The target is a PrcB C-terminal domain-containing protein from Eubacteriales, possibly just one domain of it.

Target sequence: MTAVLGALLLTGCGLLSKENVKLRDLDFTVLSEEKIPEELKTVIAEKGTEPFQLTYSDNQNLYISIGYGEQKTGGYSIAVDALYLTDNAIHVSTSLLGSDITGQKEGAGKPSTPYIVLKTELLDKTVLYD

Starting minibinder sequence: SKLYIVHPLTGYEDEDDLEIEVDVFINGKRAKIIIYINGDVVFTYYYYDDDEDDEGKEIKVSVEVTKKQINILIQV

Predicted complex (target, then binder):
Amino acid sequence: MTAVLGALLLTGCGLLSKENVKLRDLDFTVLSEEKIPEELKTVIAEKGTEPFQLTYSDNQNLYISIGYGEQKTGGYSIAVDALYLTDNAIHVSTSLLGSDITGQKEGAGKPSTPYIVLKTELLDKTVLYD
Amino acid sequence: SKLYIVHPLTGYEDEDDLEIEVDVFINGKRAKIIIYINGDVVFTYYYYDDDEDDEGKEIKVSVEVTKKQINILIQV
């Protein structure tokens, strides 16, 4: 008699836990350079031409900064696609936008280092950069 | 729904007479945003709200220009 064993071995895996269900979007402000905390601004400057993802907090606010490193030209924009809270973490997502969707009329000129700084509510959560 | 777009003014830091114009066109679930600097188009963005939860809501666009960047907020 052949065994009837194989099917049950696959049903015991709870392979994808849904502990990270979105609870809510977070309100935020995009900061201009003069409003960035000096300690964070110093760390950003030390990155030079390197991409970065930085989490900083003072006792009042959480700051999230994403840099795309050196681009050959200016003319890039940054979109904030998402900032939301789950049970376990804060999730942030951004995109680098060119001046043209097909690559024509790329921003000419000197290299740039596009970055963004978000200020949001202070929460005791890890920030995940998606 | 909320989307922030930041356009840095890289390469214009030493311009004394910088002329910035942002044209915003909204029609239903669509928006078009054009940034001009000194008469030249430097950025064009097409927004489409395909979120079913936004049915019946209007697109609002806010624009802020600072010394170093242009901030665009699209809300529904």

All structures and binding outcomes here were computed, not measured.

## Step 1: Tyr4Ile

The binding outlook for Tyr4Ile was likely neutral. This replacement traded an aromatic ring in the binder's first strand for a branched hydrophobic side chain. Neither version could be placed reliably on the target, and the starting design was kept.

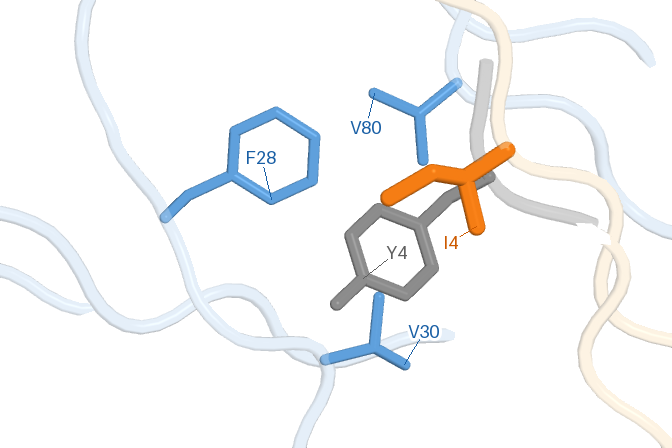
Tyr4Ile, with the old side chain in gray, the new one in orange, and target residues Phe28, Val30 and Val80 in blue. Each close-up shows one of several predicted models, with close polar atoms joined by dashes; the text goes by what most predictions agree on, which may be fewer bonds.

## Step 2: Tyr4Asn

Once Tyr4Asn was introduced, predicted binding became weaker than the starting design's. A small polar amide at the same position left the binding mode unresolved, so no contacts could explain the decline.

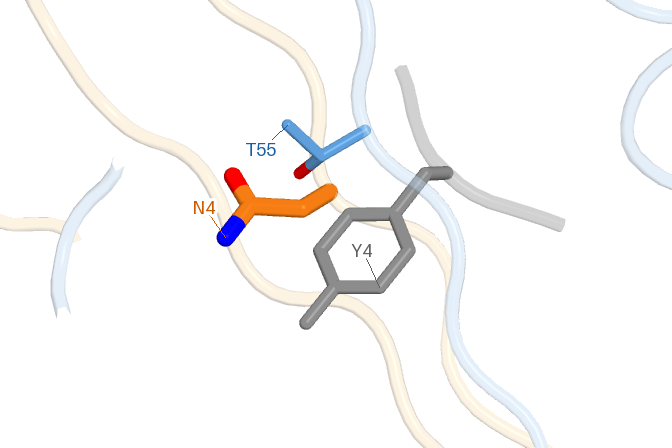
Tyr4Asn and target Thr55, with the old binder laid onto the new pose.

## Step 3: Phe43His, Lys68His and Gln69Ile

The binder was modified through Phe43His, Lys68His and Gln69Ile, and its predicted affinity fell. Strand 4 gained a more polar ring, a loop lost a positive charge, and strand 6 gained a hydrophobic side chain. The pose stayed uncertain, and the effects could not be separated.

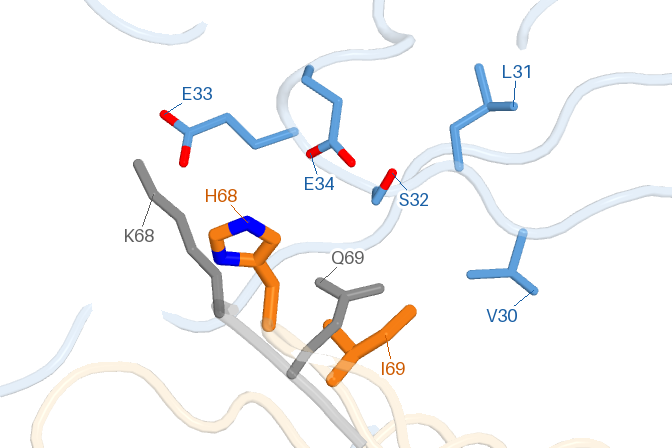
Lys68His and Gln69Ile with target residues Val30 through Glu34.

## Step 4: Tyr4Gly and Thr10Ile

With Tyr4Gly and Thr10Ile, the binder was expected to hold the target more loosely than the starting design did. The first strand lost a side chain and the following loop lost a hydroxyl, without any clear interface emerging.

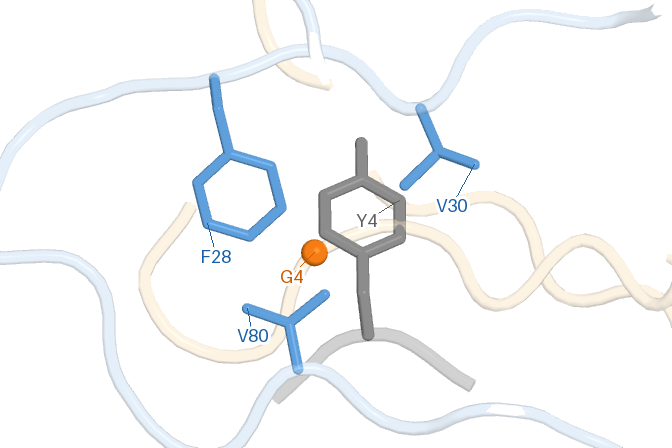
Tyr4Gly with target Phe28, Val30 and Val80.

## Step 5: Val42Leu, Gln69Ser and Asn71Ser

The variant carrying Val42Leu, Gln69Ser and Asn71Ser showed reduced predicted binding. It lengthened a hydrophobic side chain in strand 4 and swapped two amides in strand 6 for small hydroxyls. There were no dependable contacts to interpret.

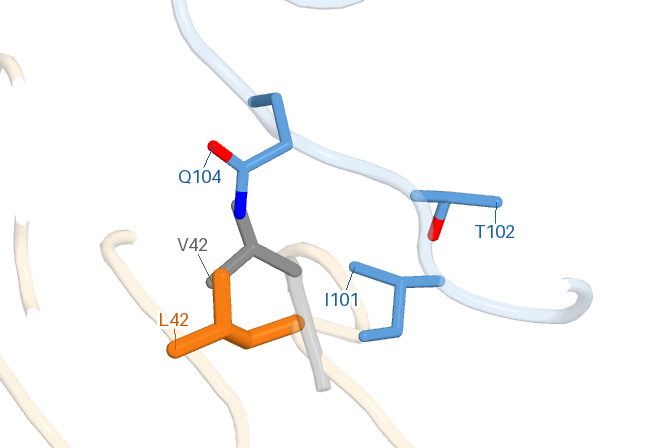
Val42Leu with target Ile101, Thr102 and Gln104.

## Step 6: Tyr4Ile, Ile5Asn and His7Asn

The binding outlook for Tyr4Ile, Ile5Asn and His7Asn together was likely negative. Removing two rings and adding two amides along the first strand did not settle the binder onto the target. The starting sequence remained the best design so far.

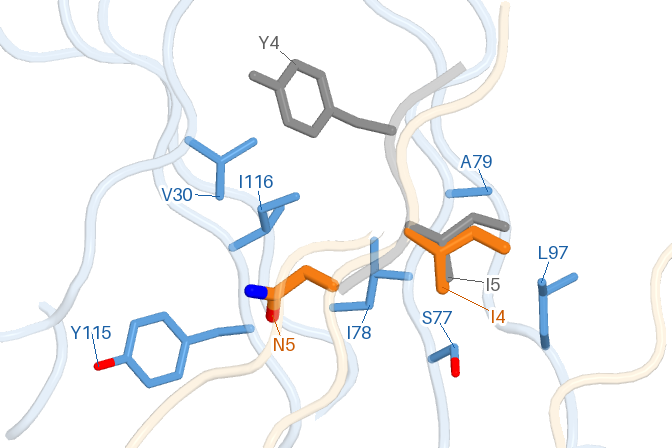
Ile5Asn and Tyr4Ile with target residues including Val30, Ile78, Ala79 and Leu97.

## Step 7: His7Ser

Once His7Ser was introduced, the design was predicted to become a far tighter binder. Where there had been no reliable pose, Ser7 in the first strand now hydrogen-bonded to target Ser77. Nearby, binder Tyr4 formed a backbone hydrogen bond with target Val80, and the loop after the strand met target Lys110 and Ser112.

A short hydroxyl side chain is a natural partner for another serine and may have helped the strands align, although that bond alone hardly explains so large a gain. This became the best design so far.

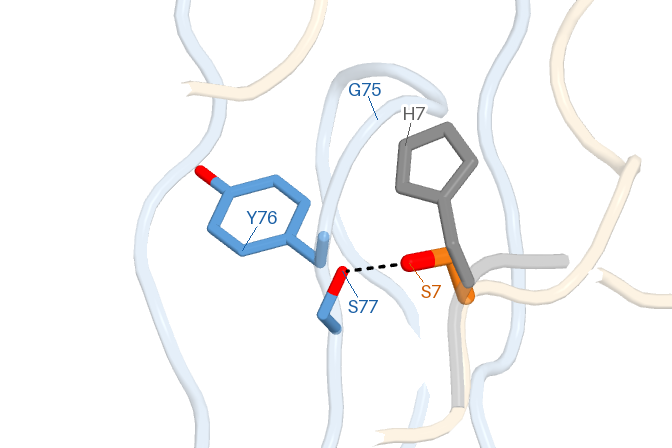
His7Ser with target Gly75, Tyr76 and Ser77.

## Step 8: Pro8Phe

The Ser7 design was modified through Pro8Phe, and its computed affinity fell sharply. Pro8, at the end of the binder's first strand, had rested against target Pro114. With phenylalanine there, the pose became uncertain, suggesting that this version of the binder could not readily accommodate the swap of a compact, rigid residue for a large aromatic one.

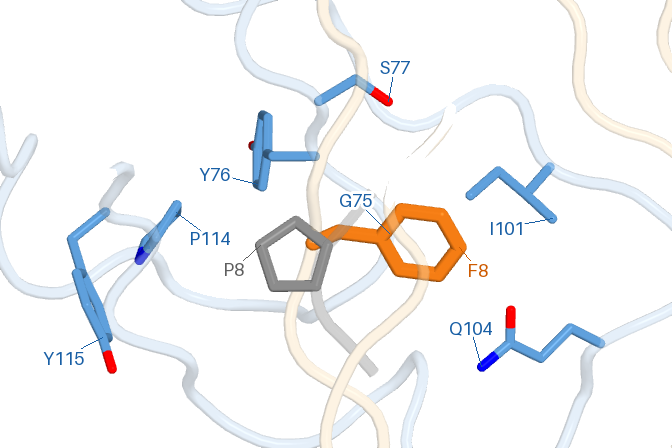
Pro8Phe with target residues including Tyr76, Ser77, Pro114 and Tyr115.

## Step 9: Pro8Met and Thr10Leu

With Pro8Met and Thr10Leu, modelled binding was far looser than for the best design so far. Binder Pro8 had touched target Pro114, while Thr10 in the loop had lain against target Ser112. The larger hydrophobic replacements left no well-defined interface. Leucine may have been a poor neighbor for that polar serine, but either change could have been responsible.

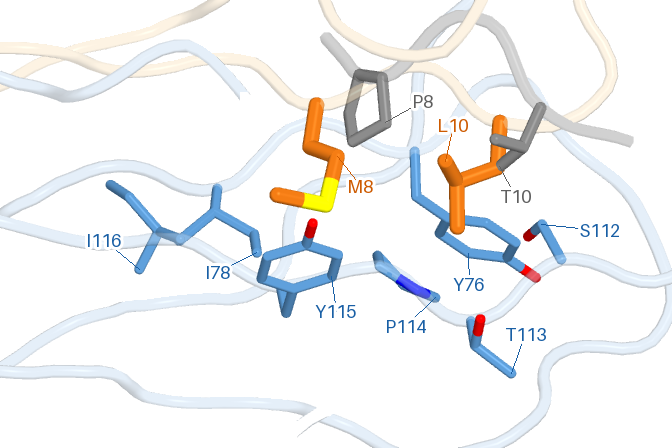
Pro8Met and Thr10Leu with target Tyr76, Ile78 and Ser112 through Ile116.

## Step 10: Gly11Ser

The Gly11Ser variant showed greatly reduced predicted binding. Gly11, in the binder's loop, had made a backbone hydrogen bond with the backbone of target Lys110, and the serine version could not be placed reliably. Glycine can adopt backbone angles that other residues resist, so the loop probably needed its flexibility or its small size.

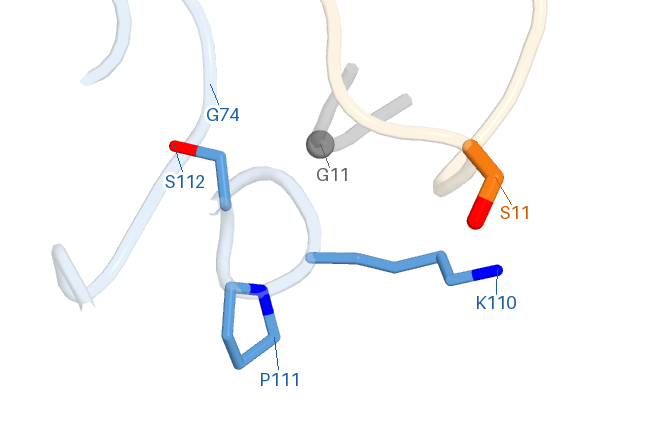
Gly11Ser laid onto the earlier design's pose, with target Gly74, Lys110, Pro111 and Ser112.

## Step 11: Tyr4Ser and Tyr45Leu

The predicted binding outlook for Tyr4Ser with Tyr45Leu was strongly negative. Besides its backbone bond, binder Tyr4 had covered target Phe28, Val30 and Val80, while Tyr45 in strand 4 had leaned on target Leu97. Without the two rings, the pose was unresolved. Serine seems too small and polar for that hydrophobic patch, though its effect was not isolated.

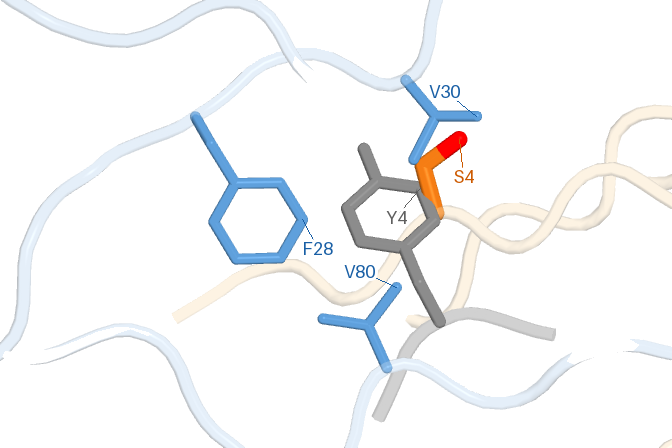
Tyr4Ser laid onto the earlier design's pose, with target Phe28, Val30 and Val80.

## Step 12: Gly11Trp and Glu13Phe

Once Gly11Trp and Glu13Phe were introduced, predicted binding became far weaker. Both loop residues had engaged target Lys110, Gly11 through its backbone and Glu13 by packing, and the variant had no dependable pose. Losing glycine may have been enough, as in step 10, though removing a negative charge beside the lysine could also have mattered.

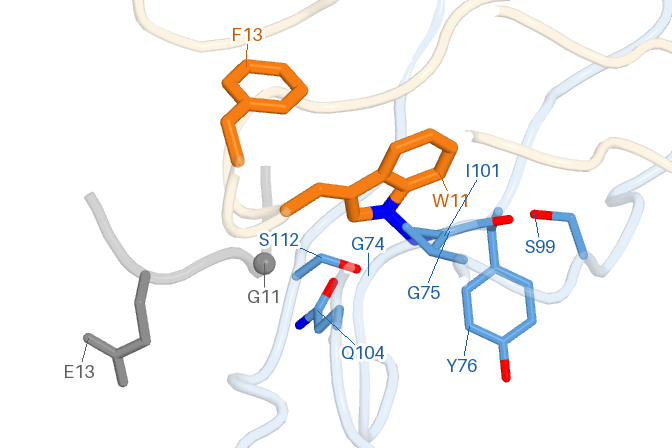
Gly11Trp and Glu13Phe with target residues including Gly74, Tyr76, Ile101 and Ser112.

## Step 13: Ser7His and Thr10His

The binder was modified through Ser7His and Thr10His, and its expected affinity dropped steeply. His7 kept the hydrogen bond to target Ser77 and added contact with target Gly75. His10 still touched target Ser112, and also reached the target's Gly74 and hydrogen-bonded to its Pro111 backbone.

However, the pose shifted. Binder Pro8 left target Pro114, and binder Gly11 and Tyr12 lost their hydrogen bonds to the backbones of target Lys110 and Gly75, respectively. These losses apparently outweighed the new contacts, and the Ser7 design stayed the best so far.

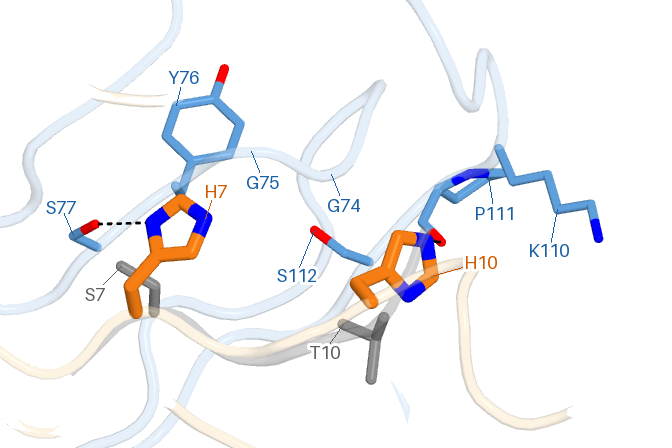
Thr10His and Ser7His with target Gly74 through Ser77 and Lys110 through Ser112.

## Step 14: Ser7His and Thr10Asp

With Ser7His and Thr10Asp, the binder was predicted to hold the target more tightly than the best design so far. Like serine, His7 hydrogen-bonded to target Ser77, but it also touched the target's Gly75 and bonded to its Tyr76 backbone. Asp10 kept threonine's contact with target Ser112 and added a hydrogen bond to the backbone of target Thr113.

Elsewhere, binder Val24 met target Leu97 as binder Ile5 left it, and binder Thr66 reached target Ser32. Binder Tyr12 lost contact with target Ile101 and packed against target Gly75 instead of hydrogen-bonding to it.

This variant differed from step 13 only at position 10, so aspartate suited that spot much better than histidine, perhaps because its short carboxylate can accept a backbone hydrogen bond without displacing the loop. Histidine at position 7 evidently could fit, given suitable neighbors. Both replacements were carried forward.

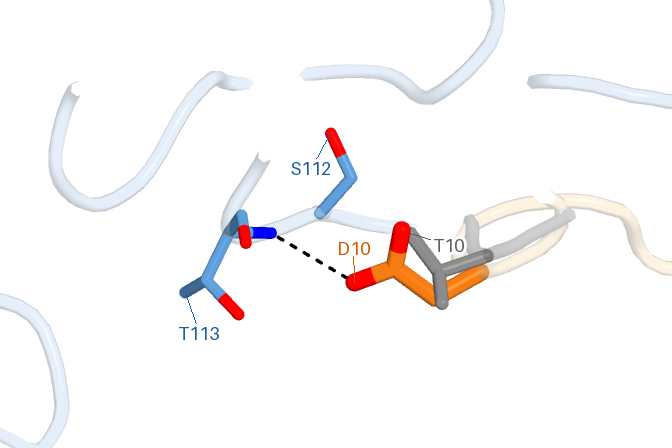
Thr10Asp with target Ser112 and Thr113.

## Step 15: Pro8Phe, Asp40Val and Lys60Glu

The variant combining Pro8Phe, Asp40Val and Lys60Glu showed improved predicted binding. Where binder Pro8 had touched only target Pro114, Phe8 nestled among target Ser77, Ile78, Pro114 and Tyr115 and formed a backbone hydrogen bond with target Tyr76. Phenylalanine offers both a broad ring for this largely hydrophobic surface and the backbone NH that proline lacks.

In strand 4, Val40 met target Glu106, whereas Asp40 had made no lasting contact and might have been repelled by the like charge. Binder Phe43 and Tyr45 settled against target Leu97, with Phe43 also reaching target Ser77. Position 60, in strand 5, had no consistent target contact before or after. Meanwhile, binder Val6 lost its packing against target Val30 and Ile116, and His7 lost its bond to target Tyr76.

Pro8Phe alone had fared badly in step 8, so its fit probably depended on His7 and Asp10, on the accompanying replacements, or on both. All three replacements entered the new best design so far.

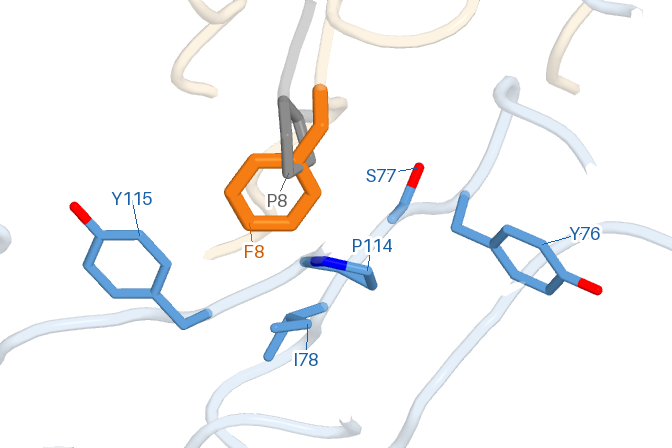
Pro8Phe with target Tyr76, Ser77, Ile78, Pro114 and Tyr115.

## Step 16: Tyr4Trp, Phe8Asn and Tyr12Ser

The computed binding outlook for Tyr4Trp, Phe8Asn and Tyr12Ser was strongly negative. These replacements enlarged the ring facing target Phe28, Val30 and Val80, removed the one beside target Ile78 and Pro114, and removed another against target Gly75 and Ala108. No reliable pose remained. Lost aromatic packing is a plausible cause, but the blame could not be divided.

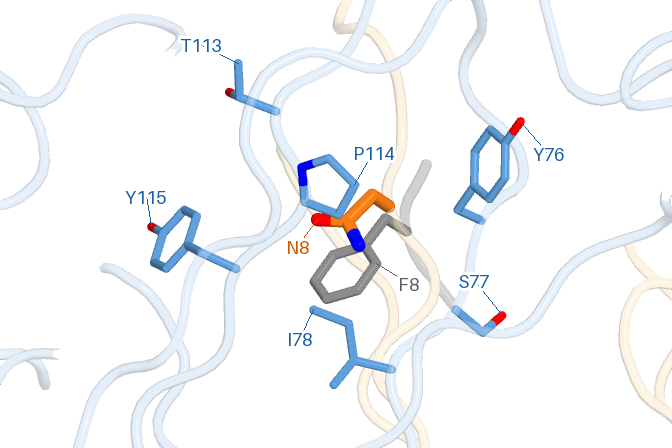
Phe8Asn with target Tyr76 through Ile78 and Thr113 through Tyr115.

## Step 17: Val6Thr

Once Val6Thr was introduced, the design was predicted to be a weaker binder. This first-strand position kept its backbone hydrogen bond with target Ile78, so the contacts did not explain the decline. Threonine swaps one of valine's methyl groups for a hydroxyl, which may have been less comfortable in hydrophobic surroundings. Valine was retained.

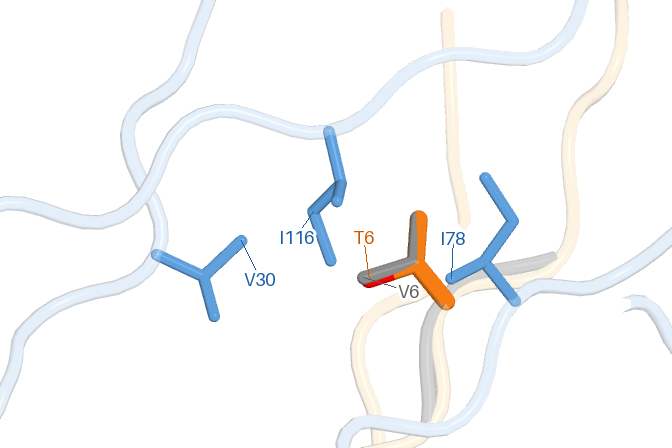
Val6Thr with target Val30, Ile78 and Ile116.

## The final design

The best design overall came from step 15 and was predicted to bind far better than the start, with a confidently modelled interface. It carried Pro8Phe, Thr10Asp, Asp40Val and Lys60Glu, with position 7 back at its original histidine.

Final sequence: SKLYIVHFLDGYEDEDDLEIEVDVFINGKRAKIIIYINGVVVFTYYYYDDDEDDEGKEIEVSVEVTKKQINILIQV

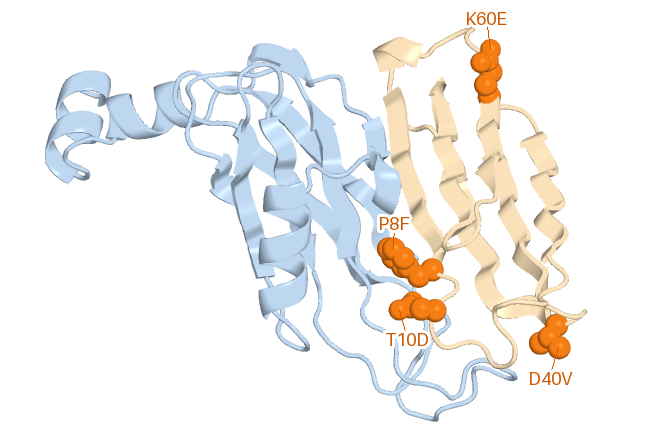
The whole final complex, with the target in pale blue, the binder in pale orange, and side chains that differ from the start as orange spheres.

## What this target wants

The predictions favored a binder strand whose backbone paired with target Val80, Ile78 and Tyr76 through positions 4, 6 and 8. The preferred side chains were tyrosine at 4 over the hydrophobic patch, nonpolar valine at 6, and a hydrogen-bonding partner for target Ser77 at 7. Phenylalanine at 8 packed broadly, but was favored only alongside other changes.

In the following loop, they favored a short hydrogen-bond acceptor such as aspartate at 10 and glycine at 11, with binder Tyr12 against target Gly75 and Ala108 and binder Glu13 bonding to the target backbone from Gly107 to Gly109. Binder Val40, Phe43 and Tyr45 added hydrophobic and aromatic packing from strand 4, and binder Lys68 formed a salt bridge with target Glu33.

The predictions argued against replacing Gly11 or putting polar threonine at 6. They also disfavored combinations that placed a bulkier residue at 10 or stripped aromatic rings from the interface.